Editing a minibinder against a DinB-like protein

The target is a DinB-like domain-containing protein from Mucilaginibacter.

Target sequence: MNIASERRAIDEALNRYRRLIDDISDERFIQTPLNGGWSYAEVYDHVLKATLKASIALERCTNNVCPPTKDGPTLAGYYILLTGSFPPFKVKASPEMEADVKRIDKEEAKNLIVKVRKRIDGIVGTIKNAKPQWRYKHPRMGMLNAGQWLKFIRIHLQHHLKQLERIRESFNRN

Starting binder: MTKEEKQLLKIIMKMMFIDNNQDEATAAERKTFKKTLRQIIKYLNGLKPESPENEARKQNLIRTAKQLIAEVDELDKKDQ

Structure prediction before any mutation:
């Protein structure tokens, strides 16, 4: 696991999230695509808030508040961590997640990006001190250590960036 | 478990990747998925056992991966 490489990839992804906002009108940002699914605003809300929550789990793996465990990732966890991609089959969103997502405006999305960057910068230096057996549960990927949580954050950001690009293409086709 | 830890776990359980409205995997996606599962089986088989419980968990993951490969093989037959 190369922590510096993961950090640089996260910064690069956040830069792309930030620049994409400038290419989207206020009206298009909250507009539901014609084929359905989430608007840009909803994707930004989900992924940035999810990253903040994942950073809490990461931080707990760098303190001695996580009980050590020999448990590890699930099969989905190994798939995602080893490939950097999600499996190509439908993943059903929970009703709570769908209800929790909001159409934030562009200014709020920008503020969340700043908050995420600040958060990651503040915790990444402590990962070197984490024991590999200090793990925190991810509901789908299983028990992850600090480095694996950081890698998940990178993979998750990149995944939703591709989703945003697909939304952009859908508007250009119509 | 503390009140704060229960709250954090509940929030993490709500945080998931949401993907994708693909109705069915393509033949190319199925091929890549099976290749990846075979690589994961090789990786798991290469791990040194840490305990009998860890080894049992590992063998269960390998069995699940083999079952998924077989299920995708059945999907591939529908394309032929």
């Amino acid at each position: 696991m190369n922590i510096a490489s993961e950090r640089r990839a996260i910064d690069e992804a956040l830069n792309r999230y930030r620049r994409l906002i400038d290419d989207i009108s206020d009206e298009r940002f909250i507009q539901t695509p014609l084929n359905g699914g989430w608007s840009y605003a909803e994707v930004y809300d989900h992924v940035l808030k999810a990253t903040l929550k994942a950073s809490i789990a990461l931080e707990r793996c760098t303190n001695n508040v996580c009980p050590p465990t020999k448990d590890g990732p699930t099969l989905a966890g190994y798939y995602i961590l080893l490939t950097g991609s999600f499996p190509p089959f439908k993943v059903k969103a929970s009703p709570e997640m769908e209800a929790d997502v909001k159409r934030i405006d562009k200014e709020e999305a920008k503020n969340l990006i700043v908050k995420v960057r600040k958060r990651i910068d503040g915790i990444v230096g402590t990962i070197k001190n984490a024991k590999p057996q200090w793990r925190y549960k991810h509901p789908r990927m299983g028990m992850l250590n600090a480095g694996q949580w950081l890698k998940f954050i990178r993979i998750h950001l990149q995944h939703h960036l591709k989703q945003l690009e697909r939304i952009r293409e859908s508007f250009n086709r119509n | 478990m503390t009140k704060e830890e229960k709250q954090l776990l509940k929030i993490i359980m709500k945080m998931m990747f949401i993907d994708n409205n693909q109705d069915e995997a393509t033949a190319a996606e199925r091929k890549t998925f099976k290749k990846t599962l075979r690589q994961i089986i090789k990786y798991l088989n290469g791990l040194k056992p840490e305990s009998p419980e860890n080894e049992a968990r590992k063998q269960n993951l390998i069995r699940t991966a083999k079952q998924l490969i077989a299920e995708v093989d059945e999907l591939d037959k529908k394309d032929q």

Every structure here, and every gain, loss or tie, is a computed estimate rather than a measurement.

In the first round, I12V is expected to leave binding about as it is. Ile12, in the binder's first helix, rests against the target's Pro139, and valine is one carbon shorter. The variant cannot be placed reliably, so contacts do not explain the tie. The starting binder remains the working design.

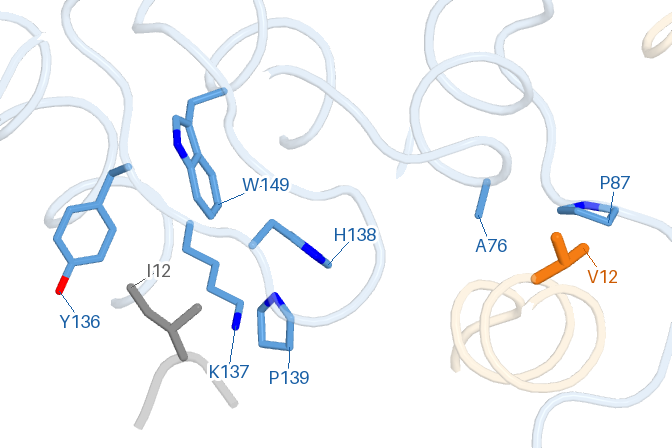
I12V near the target's His138 and Pro139, with the old side chain in gray, the new one in orange and target residues in blue. In every panel, a dashed line is a polar contact in that particular model; only those that persist from model to model count as bonds in the text.

Next comes D19Q/E29K, predicted to bind worse and not kept. The binder's loop residue Asp19 hydrogen-bonds to the target's His159 and pairs with its Arg166, while Glu29 in helix 2 lies against the target's Pro88. Glutamine cannot form that salt bridge, which may matter, but the variant's pose is uncertain and either edit could be responsible.

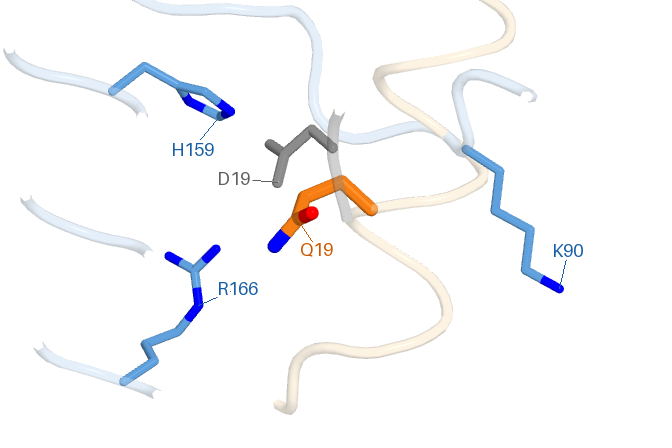
D19Q with the target's Lys90, His159 and Arg166.

A25K is flagged as a possible affinity loss and set aside. The binder's Ala25 sits in a loop against the target's Phe89. No clear pose emerges for lysine, whose long, charged side chain may be a poor fit beside that ring.

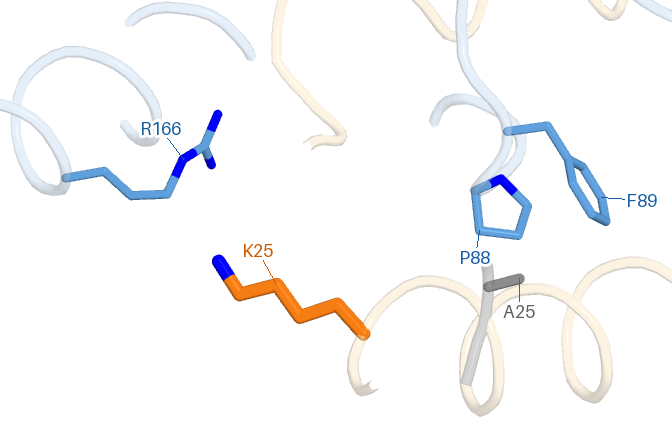
A25K with the target's Pro88, Phe89 and Arg166.

Against the target, E29M/F33L is predicted to perform worse than the working design, which stands. In binder helix 2, Glu29 meets the target's Pro88, and Phe33 nestles among its Tyr79, Pro87, Pro88 and Phe89. Leucine may fill this site less well than a flat ring, though the pose is unresolved and the two edits cannot be separated.

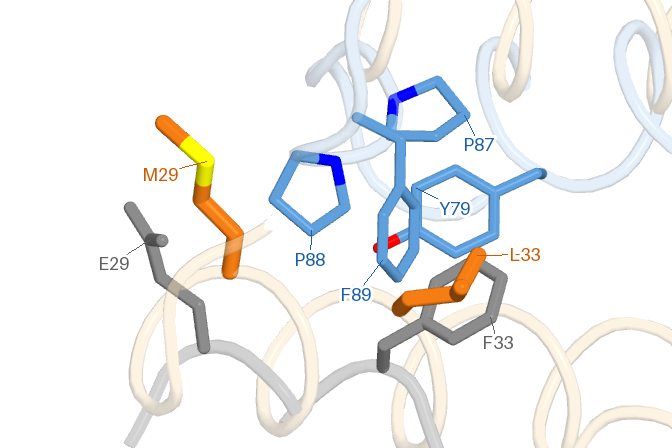
E29M/F33L with the target's Tyr79, Pro87, Pro88 and Phe89.

If E29L/R57K is tested, it should come out behind the working design, so it is dropped. Besides altering the contact with the target's Pro88, it replaces Arg57 in binder helix 3, which pairs with the target's Asp71 and hydrogen-bonds to the backbone of Gly72 and Pro73. Lysine keeps the charge but cannot bond in as many directions. With paired edits and no dependable pose, that explanation is tentative.

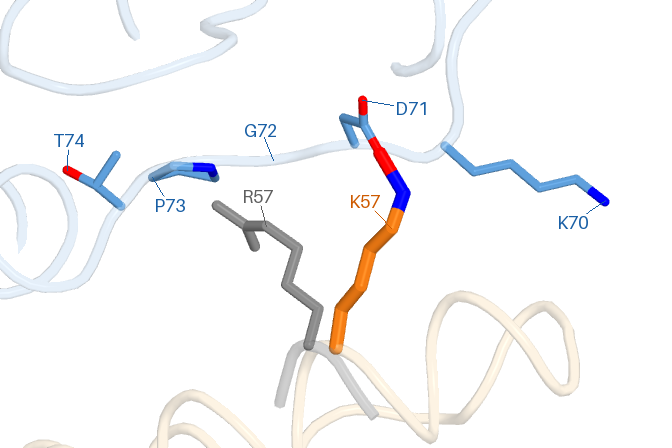
R57K with target residues Lys70 through Thr74.

With L68E, predicted affinity falls, and leucine stays. Leu68 in binder helix 3 only grazes the target's Leu75, too little contact to explain the loss. The variant has no settled pose, but a charge here might disturb the binder's own helix packing.

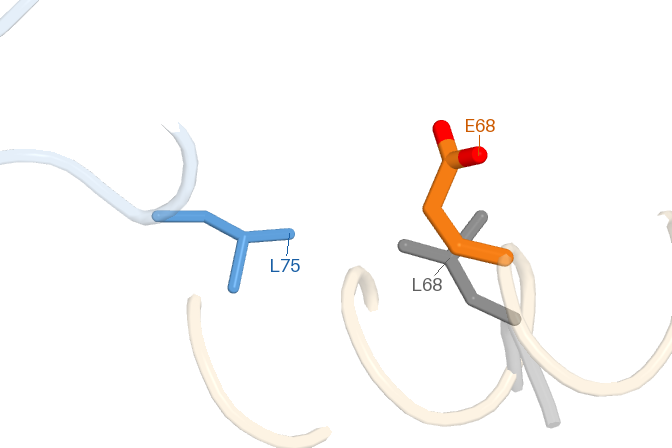
L68E beside the target's Leu75.

F33I is expected to weaken binding and is discarded. This round changes the binder's Phe33 alone, and the model can no longer position the binder with confidence. Both leucine and isoleucine have now appeared here in weaker variants, suggesting that the target's prolines and aromatic rings prefer a broad ring to a smaller aliphatic group.

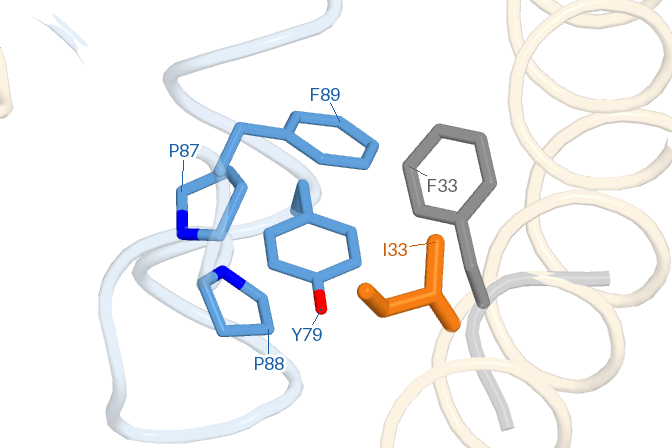
F33I with the target's Tyr79, Pro87, Pro88 and Phe89.

The I40Y variant is predicted to bind worse and goes no further. Ile40 in binder helix 2 fits against the target's Tyr78 and Tyr79. A bulkier ring with a polar tip may crowd them, although no reliable structure shows this.

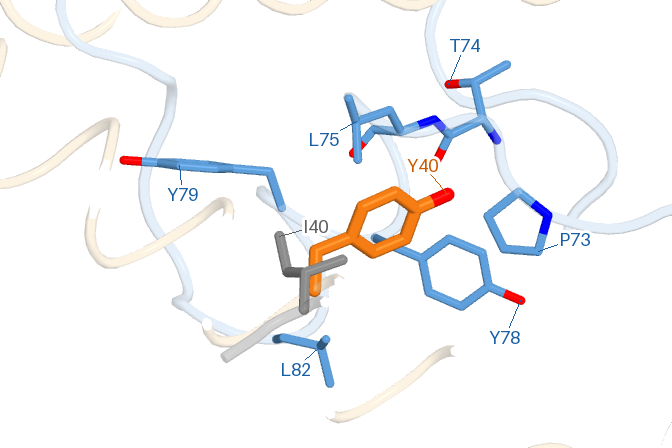
I40Y with the target's Leu75, Tyr78, Tyr79 and Leu82.

I12H/I18L raises a flag for possible affinity loss and is left behind. The binder's Ile12 contacts the target's Pro139, and Ile18, in the loop, contacts its Trp38, Ala93 and Met97. Histidine adds polarity and leucine moves a branch point. Either could spoil nonpolar packing, and the uncertain pose cannot tell us which.

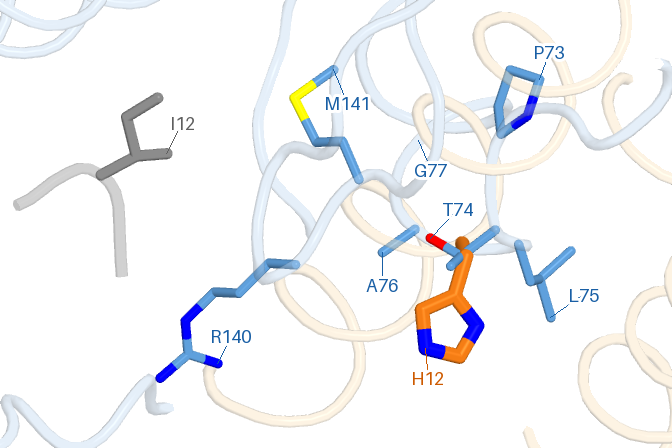
I12H with the target's Leu75, Ala76, Arg140 and Met141.

N20F is computed to perform worse against the target, so the working design is unchanged. Asn20 in the binder's loop has no consistent target partner, and the variant has no trustworthy pose. Contacts leave this loss unexplained.

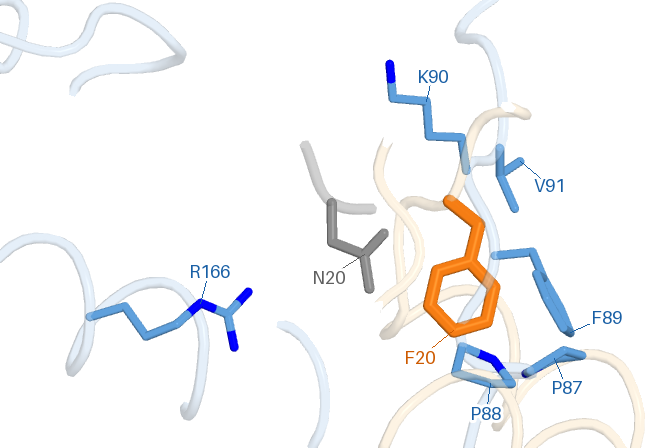
N20F with the target's Phe89, Lys90, Val91 and Arg166.

If F17Y/T36G is tested, it should come out ahead, and it becomes the working design. In the binder's loop, Phe17 touches the target's Phe86, Val91 and Arg140, whereas Tyr17 lies along Val91, Lys92 and Ala93. In helix 2, glycine gives up most of Thr36's contact with the target's Tyr79 and Thr83.

The binder also shifts. Its Thr32 reaches the target's Pro88, its Ile40 meets Leu82, and its Gln39 hydrogen-bonds to the Leu82 backbone. Meanwhile, binder Asp19 loses its hydrogen bond to His159 and binder Leu37 leaves Leu75. Removing a side chain may let helix 2 settle differently, but neither edit can be credited alone.

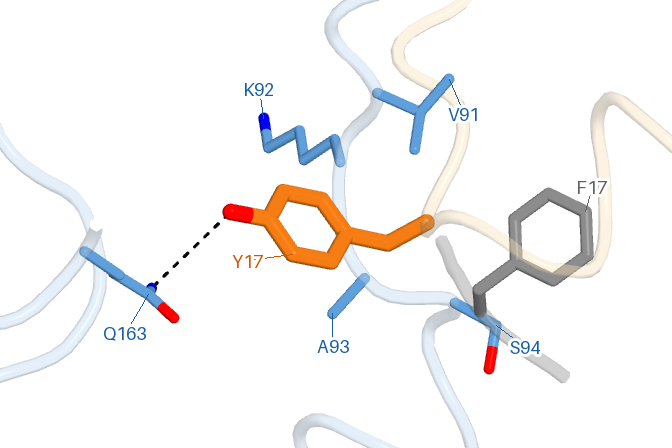
F17Y with the target's Val91, Lys92 and Ala93.

With D19K, predicted affinity falls sharply, and aspartate is retained. The binder's Asp19 only brushes the target's Val91, a contact too slight to explain so large a drop, and the variant's placement is unclear. Charge is a plausible cause, since this part of the target carries several lysines and arginines. That would also fit the earlier loss with D19Q/E29K.

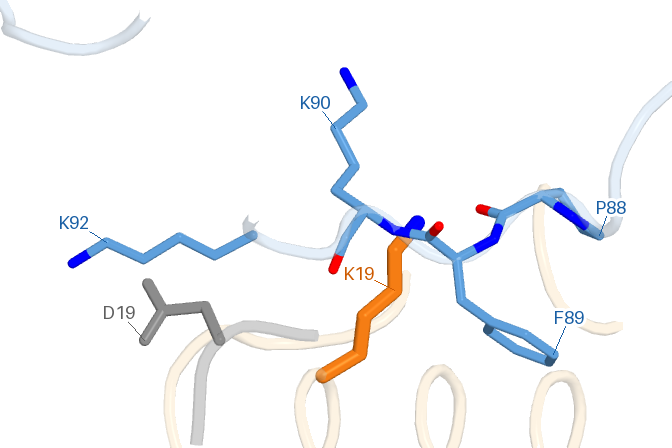
D19K with the target's Phe89, Lys90 and Lys92.

I18L/L61Y is expected to leave binding roughly unchanged and is not adopted. Binder residue 18 goes from skimming the target's Val91, Lys92 and Ala93 to no lasting contact. In helix 3, Tyr61 keeps leucine's contacts with the target's Leu75 and Tyr78 and adds Thr74, while the binder's Arg57 stops leaning on Gly72. The larger ring seems to fit without a net benefit.

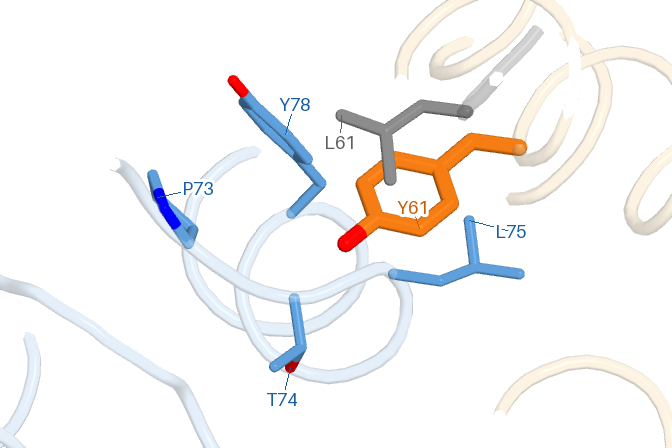
L61Y with the target's Thr74, Leu75 and Tyr78.

The K14E variant is predicted to bind better and takes over as the working design. Lys14 in binder helix 1 sits at the edge of the target's Arg140, a like charge. Glutamate forms a salt bridge with it and also touches Val91, so trading repulsion for attraction is a likely reason. Elsewhere, binder Asp19 gains contact with the target's Gln163, and binder Thr32 leaves Pro88.

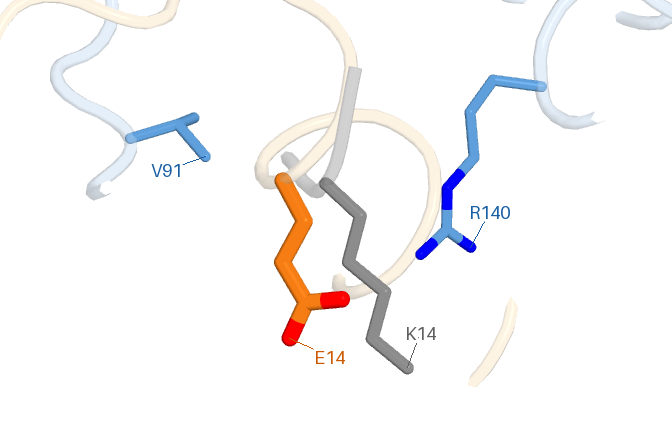
K14E with the target's Val91 and Arg140.

E14Q/N20Q is flagged as probably neutral for affinity and is not carried forward. The binder's Gln14 loses the salt bridge and barely reaches the target's Val91, while Gln20 only skims Lys92. Binder Asp19 lets go of the target's Gln163 and Arg166, but binder Glu29 and Thr32 gain contacts with Phe89 and Pro88. These changes may offset each other, or removing lysine from position 14 may matter more than the bridge itself.

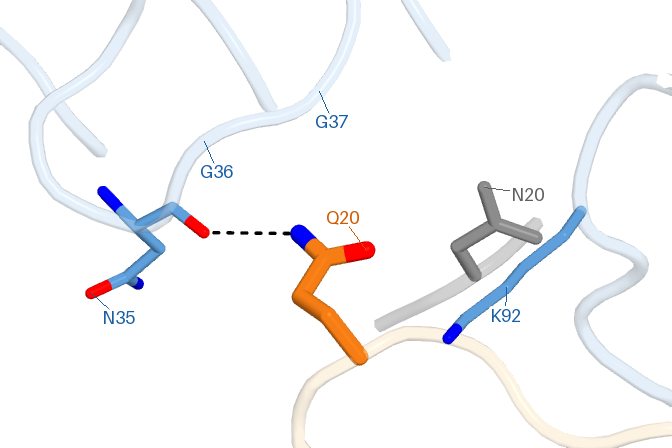
N20Q with the target's Asn35, Gly36, Gly37 and Lys92.

Against the target, M15I/A65P is predicted to perform far worse, and the working design holds. In binder helix 1, residue 15 trades the target's Arg140 for Pro87, while residue 65 in helix 3 still touches Leu75. Binder Thr32 regains Pro88, but Asp19 loses the target's Gln163 and Arg166, and Gln39 loses its bond to the Leu82 backbone. Proline disrupts a helix's hydrogen bonding, making A65P a suspect, though it is not tried alone.

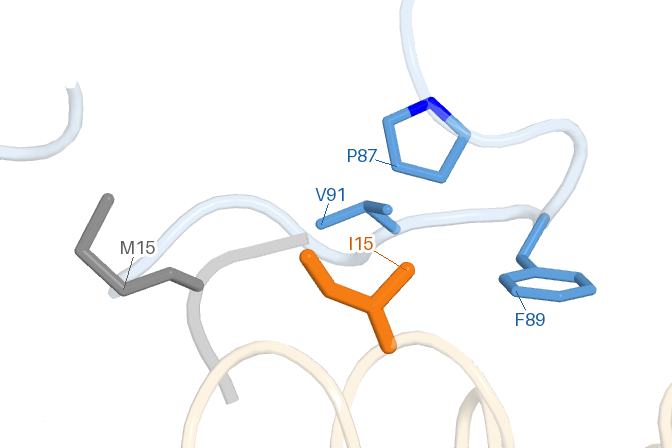
M15I with the target's Pro87, Phe89 and Val91.

If N21L is tested, it should come out ahead, so it becomes the working design. Asn21 in the binder's loop hardly touches the target's Asn35, whereas leucine lies against Phe89. The pose shifts, bringing the binder's Met16 onto the target's Leu75, Ala76 and Tyr79, while Asp19 parts from Gln163 and Arg166. The added nonpolar packing seems to outweigh those losses.

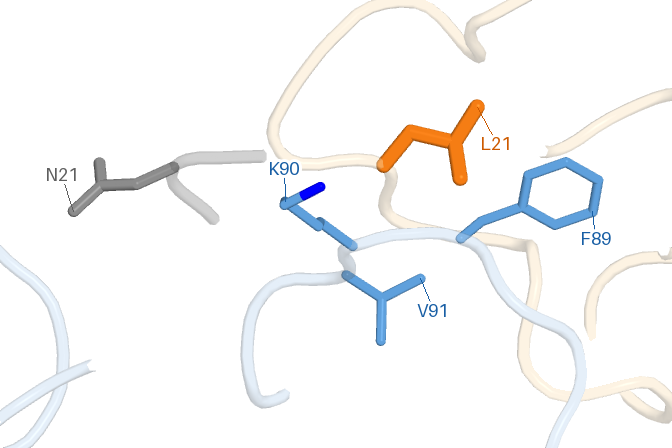
N21L with the target's Phe89, Lys90 and Val91.

The best design overall carries K14E/F17Y/N21L/T36G. It is predicted to bind far better than the starting binder, and its interface is modelled with confidence.

Final binder: MTKEEKQLLKIIMEMMYIDNLQDEATAAERKTFKKGLRQIIKYLNGLKPESPENEARKQNLIRTAKQLIAEVDELDKKDQ

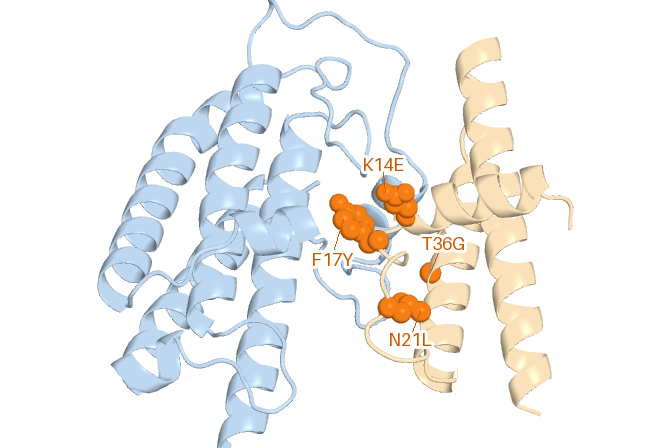
The final complex, with the target in pale blue, the binder in pale orange and the changed side chains as orange spheres.

The predictions favor nonpolar cover over two neighboring parts of the target. On its helix from Leu75 to Leu82, that comes from the binder's Met16, Ile40, Tyr43, Leu44, Leu61 and Thr64. On its loop from Phe86 to Phe89, it comes from the binder's Ile18, Leu21, Ala25, Glu29 and Thr32. Aromatic rings span both parts: binder Phe33 meets Tyr79 and Pro87 through Phe89, and binder Tyr17 ends up against Ala76, Ile80, Phe86 and Arg140.

Around this core, the models favor complementary charges and bonds to exposed backbone. In the final pose, binder Asp19 pairs with the target's Arg140, Glu29 with its Lys90, and Arg57 with its Asp71. Binder Glu14 now holds Arg140 through a backbone hydrogen bond, and binder Asn20, Gln22 and Gln39 bond to the target backbone at Lys92, Lys90 and Leu82, respectively.

On the binder, the predictions favor keeping a ring at 33, leucine at 21 and a small residue at 25, with glycine at 36 supported only alongside Tyr17. They argue against lysine at 14, 19 or 25, phenylalanine at 20, an aliphatic replacement at 33, tyrosine at 40 and glutamate at 68. Less certainly, because those edits come in pairs, they discourage replacing Glu29 or Arg57 and putting proline in helix 3.